What a Minibinder Needs to Hold the Enzyme YbiA

The target is N-glycosidase YbiA, a bacterial enzyme, or possibly one domain of it. The binder is a minibinder of 64 residues, a small protein built mostly from helices. Everything said here about structure and binding comes from computed models and computed rankings, not from laboratory measurements.

Target sequence: MQQGNYSLQALQSAVKSGTQFKYLYFWGHQPSTNGVITASCFSQWWLSPFVVDGVTYATAEHWMMASKAQLFGDKQIIPQILSARTPAQAKSLGRQVKGFDQQLWQSRCFELVCEGNRHKFSQHPNLKEFLFNTKQRVLVEASPVDKIWGIGLAQDDPRAANPLLWDGQNLLGFALMEVRERLAAGG

Starting binder sequence: MMTDKQVNFIYYYLLDLLFGDSVQAKFSLETLKEIKSILKEDYPSLNVDDLNVKIDILEKEENQ

The site on the target combines a helical stretch, including A88, K91 and R95, with loops that carry W27 to Q30, W45 and P144 to W149. It offers greasy and aromatic surface (W27, W45, V145) beside positive charge (K91, R95, K147). In the starting model, the binder's first helix does much of the work. F9 rests on W27 and A154, Y12 lies along W27 to Q30, Y13 covers P144 and V145, and D16 hydrogen-bonds to W27 and S143. The loop after it places D21 in a salt bridge with the target's K91. From the third helix, D50 hydrogen-bonds to H29, and V53 covers A88 and Q89. This design is the first template, and a mutant replaces it only by ranking better.

What happens when a neutral side chain near the start of helix 1 becomes an acid? The replacement is N8D, and N8 makes only a faint contact with the target's Q30. The mutant ranks about level with the template, which stays. D8 has no steady contact of its own. Y12 gains a hydrogen bond to the backbone of H29, while S22 no longer rests against K147. The original contact was probably too slight for its loss to matter.

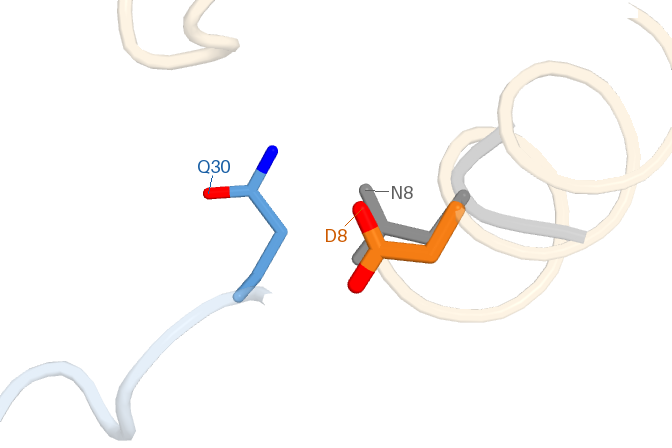
Close-up of N8D, with the old side chain in gray, the new one in orange and the target's Q30 in blue. Dashes in these pictures mark polar contacts in a single prediction; the discussion ignores those that don't recur across predictions.

Does a small polar residue on helix 2 matter if it does not reach the target? In S37A, serine gives way to alanine at a position with no steady target contact. Predicted affinity is essentially unchanged, and the template is kept. A37 touches nothing on the target either, and the one listed difference is that S22 again stops resting on K147. A swap this small, away from the interface, plausibly has little to act on.

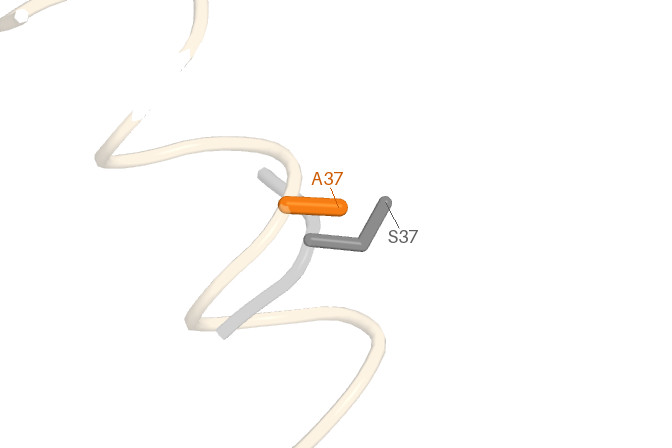
Close-up of S37A, where no target residue is close enough to be drawn.

How much does the negative charge at D16 count? D16N keeps nearly the same shape but removes the charge. In the template, D16 hydrogen-bonds to W27 and S143 and also lies against W27 and V145. The modelled interaction gets weaker, so the template stands. N16 still lies against W27 and V145, but both hydrogen bonds are gone. L17 also loses V145, and F19 loses its backbone hydrogen bond to K91, while V53 gains contact with T86. The likeliest reason is the loss of the acid's hydrogen bonds.

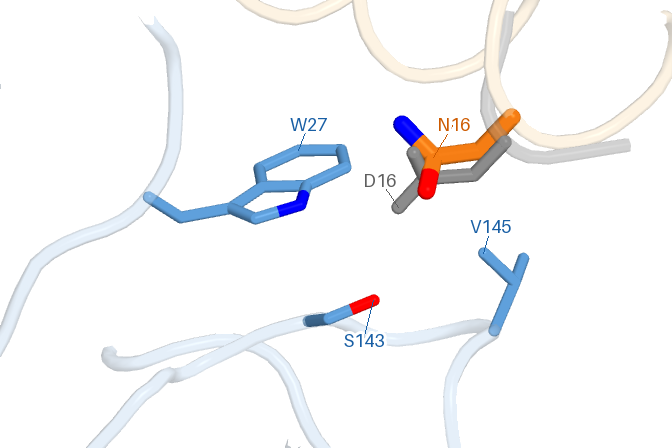
Close-up of D16N, with target residues W27, S143 and V145 drawn.

Can helix 3 take a lysine at its edge? I57K replaces a greasy residue that only grazes the target's S92. This mutant ranks worse and is set aside. K57 grazes S92 just as lightly, Q24 now reaches R95, and F19 loses its backbone hydrogen bond to K91. One possible reason is that the new positive charge sits poorly near a target helix that already carries K91 and R95, though the contacts do not settle it.

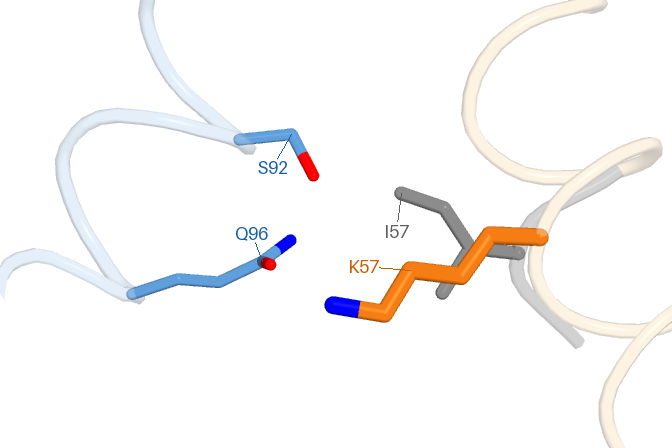
Close-up of I57K, with target residues S92 and Q96 drawn.

Would a hydroxyl group help or hurt the aromatic residue at position 9? F9Y keeps the ring and adds that one polar group where F9 meets W27 and A154. The mutant and the template rank about the same, so nothing is carried forward. Y9 holds on to both W27 and A154, and S22 loses its contact with K147. The aromatic ring probably supplies most of what this spot uses.

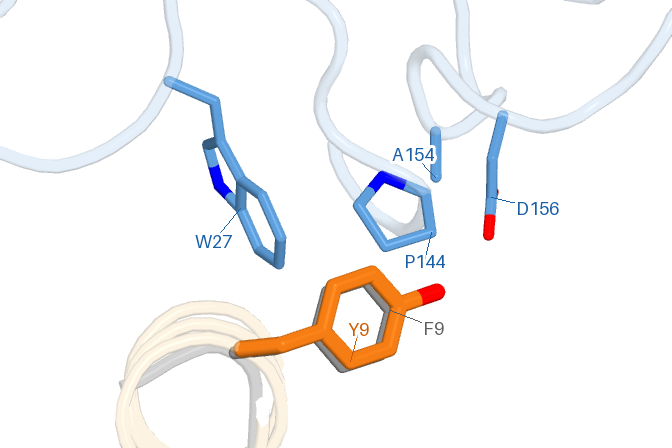
Close-up of F9Y, with target residues W27, P144, A154 and D156 drawn.

What if the lysine at position 54, on helix 3, becomes a neutral glutamine? In K54Q, the old residue places its positive charge close to the target's R95, which is also positive. The replacement is predicted to improve binding, and the mutant becomes the new template. Q54 makes no steady contact itself. Q24 now lies against R95, while F19 loses its backbone hydrogen bond to K91 and S22 loses its contact with K147. Relief from the repulsion between two like charges is the simplest explanation.

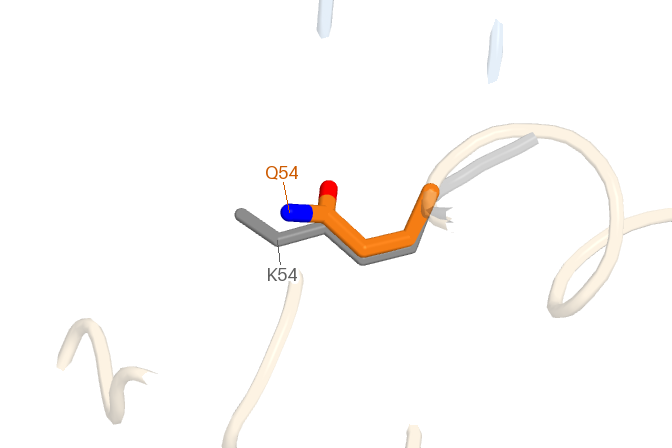
Close-up of K54Q, where no target residue is close enough to be drawn.

Does the new template change the answer for S37A? The serine on helix 2 still has no steady target contact. The ranking again barely moves, and the template with Q54 stays. A37 makes no contact, and no others are listed as changing. This fits the earlier result: the position seems too remote for so small a change to register.

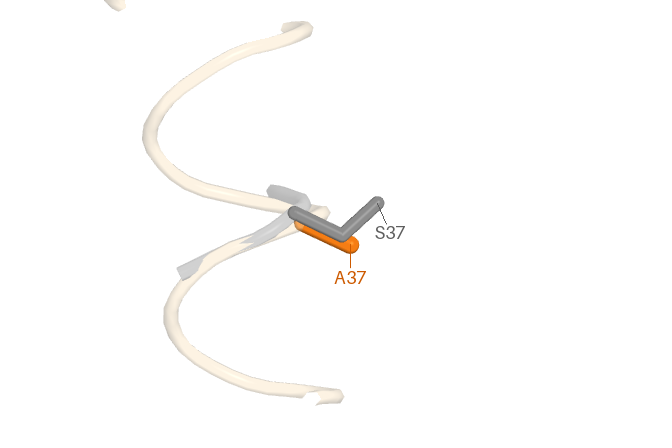
Close-up of S37A on the newer template, where no target residue is close enough to be drawn.

What does a lysine do in the loop between helices 2 and 3? Y43K swaps a large aromatic residue for a positively charged one at a position with no steady target contact. Predicted affinity increases, and the template now carries K43 as well as Q54. Yet K43 does not touch the target, and no other contact is listed as changing. The contacts therefore do not explain the gain, and it is best left as an open question.

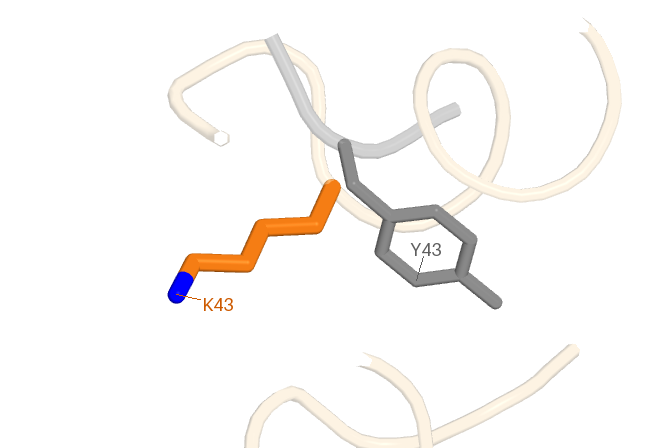
Close-up of Y43K, where no target residue is close enough to be drawn.

How does helix 1 cope with a proline at position 16? D16P removes the acid that hydrogen-bonds to W27 and S143 and lies against W27 and V145. The mutant ranks far worse, and the template is unchanged. The model no longer places the binder on the target with any confidence, so there are no new contacts to read. Proline tends to disrupt the middle of a helix, and here it also removes the acid, so either effect or both could be responsible.

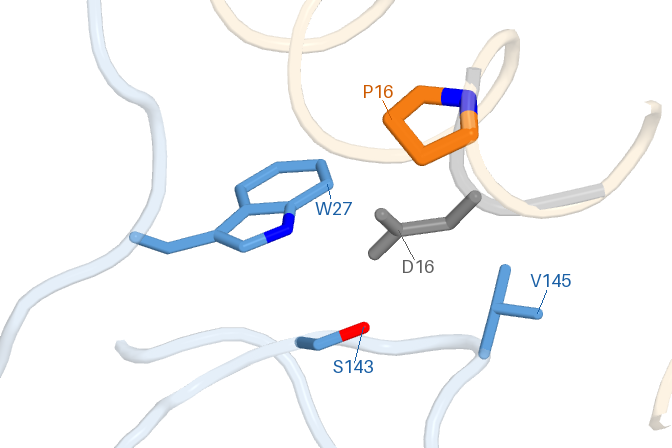
Close-up of D16P, laid onto the earlier design's pose, with target residues W27, S143 and V145 drawn.

Could a longer, greasier side chain do more at position 22? S22M affects a loop serine whose side chain hydrogen-bonds to the backbone of K147. The replacement is predicted to impair binding and is not kept. M22 does cover K147 and I148, but the hydrogen bond is lost, and neighbouring V23 lets go of V145. The larger side chain probably costs more in this tight loop than its extra surface returns.

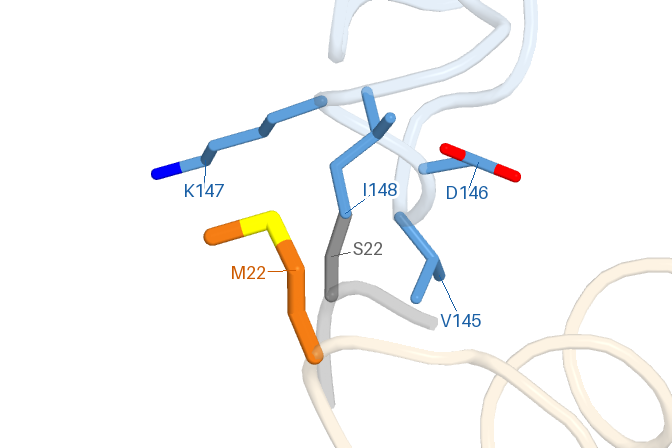
Close-up of S22M, with target residues V145, D146, K147 and I148 drawn.

Is L46, in the loop before helix 3, sensitive to the shape of its greasy side chain? L46M trades one greasy residue for another where the original only skims Q30. The two designs rank about evenly, and the template remains. M46 has no steady target contact, while Y12 picks up a hydrogen bond to the side chain of Q30. With similar chemistry and so little contact at stake, a near tie is unsurprising.

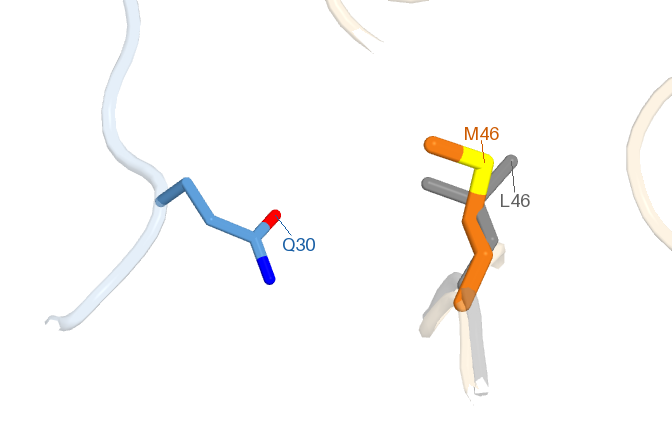
Close-up of L46M, with target residue Q30 drawn.

Can greasy packing stand in for the acid at position 50? In the template, D50 hydrogen-bonds to H29, T86 and the backbone of A88, and it also lies against W45 and A88. D50L puts a leucine there. The modelled interaction gets weaker, so D50 stays. L50 lies against H29, W45 and T86, and D21 gains contact with W149, but all of D50's hydrogen bonds disappear. Leucine cannot form them with its side chain, which is the probable reason for the drop.

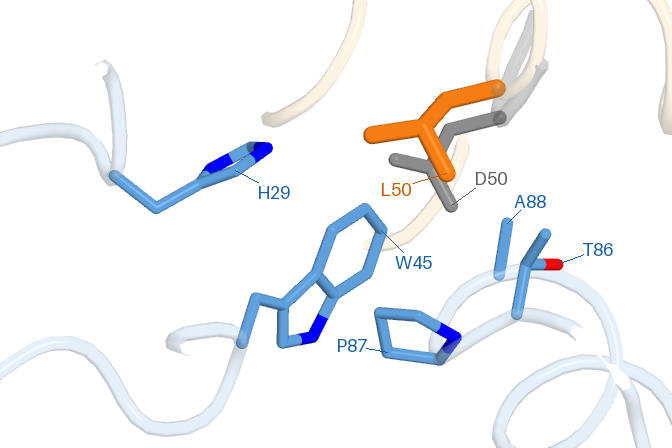
Close-up of D50L, with target residues H29, W45, T86, P87 and A88 drawn.

Does an acid at position 24 make better use of R95? Q24 lies against that arginine, and Q24D offers it an opposite charge. The outcome is roughly a draw, and the template is kept. D24 makes no steady contact with the target, and D21 loses its hydrogen bond to W149. The shorter side chain may simply fall short of R95, so that its charge brings little.

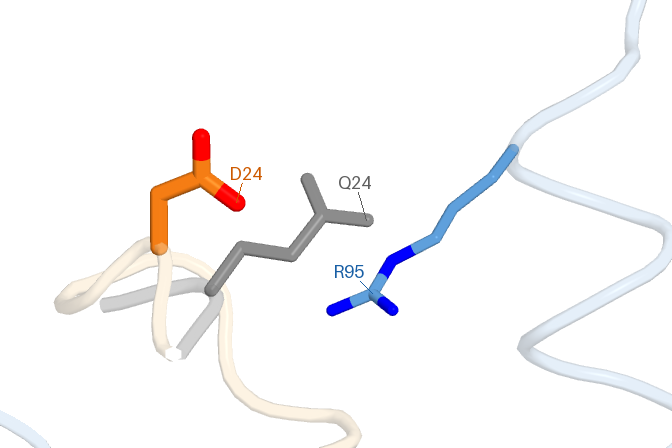
Close-up of Q24D, with target residue R95 drawn.

What does Y13 contribute on helix 1? It covers the target's P144 and V145, and Y13D puts a small charged residue in its place. Predicted affinity decreases sharply, and the template stands. D13 lies against W27 instead, leaving P144 and V145 without this partner. A charged side chain is a poor match for that greasy patch, and it is also too small to replace the ring.

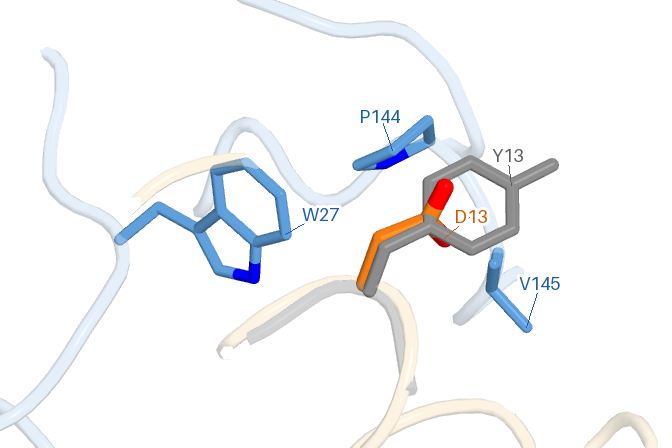
Close-up of Y13D, with target residues W27, P144 and V145 drawn.

Does F9Y fare differently now that the template carries Q54 and K43? F9 still rests on W27 and A154. Once more the two rank about the same, and F9 stays. Y9 keeps both contacts, and no others are listed as changing. Phenylalanine and tyrosine look interchangeable here, probably because both provide an aromatic ring.

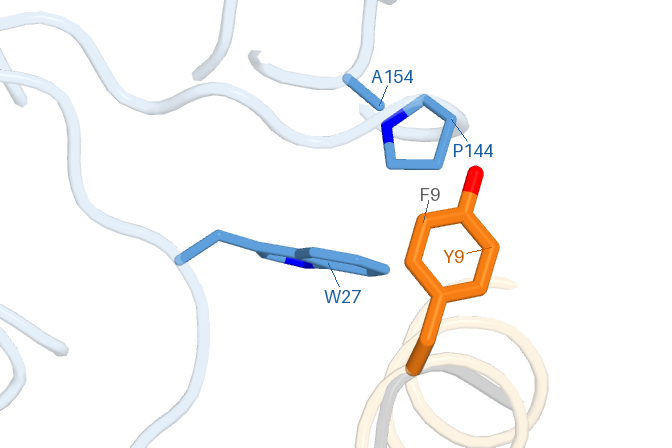
Close-up of F9Y on the newer template, with target residues W27, P144 and A154 drawn.

The best design overall is therefore the starting binder with K54Q and Y43K, and it ranks far better than the start. Its interface is modelled with confidence.

Final binder sequence: MMTDKQVNFIYYYLLDLLFGDSVQAKFSLETLKEIKSILKEDKPSLNVDDLNVQIDILEKEENQ

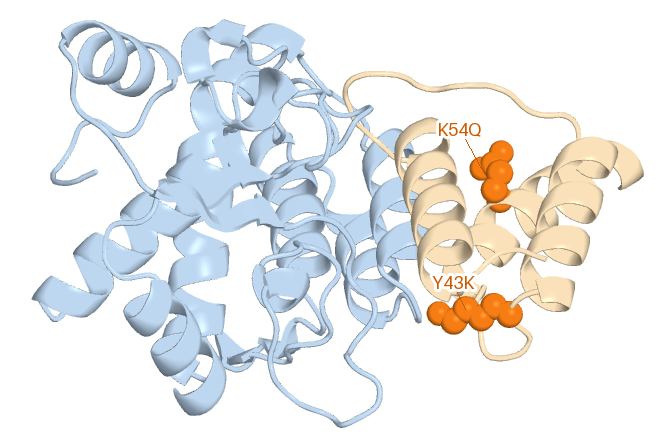
The whole final complex, with the target in pale blue, the binder in pale orange and the side chains that differ from the start as orange spheres.

What does this target want from a binder? The predictions favor a first helix that presents aromatic residues to W27 and the P144–V145 patch. Position 9 accepts phenylalanine or tyrosine, while position 13 suffers badly when its tyrosine becomes aspartate. Y12, L17 and F19 also make contacts in the final model, but they were never varied, so their importance is inferred only from the structure.

Among these greasy contacts, two acids appear to matter. D16 is favored over asparagine and strongly favored over proline, and D50 is favored over leucine. In both cases, keeping some packing does not make up for the lost hydrogen bonds. At position 22, a small serine that can bond to the backbone of K147 does better than a bulky methionine.

Near R95, the predictions favor a neutral residue over lysine at position 54, and a lysine at position 57 also ranks worse, so added positive charge on that part of helix 3 is best avoided. This is not a rule for the whole binder, since K43 helps at a distance for reasons the contacts do not show. Positions 8, 24, 37 and 46 tolerate the replacements tried, which makes them reasonable places to adjust other properties.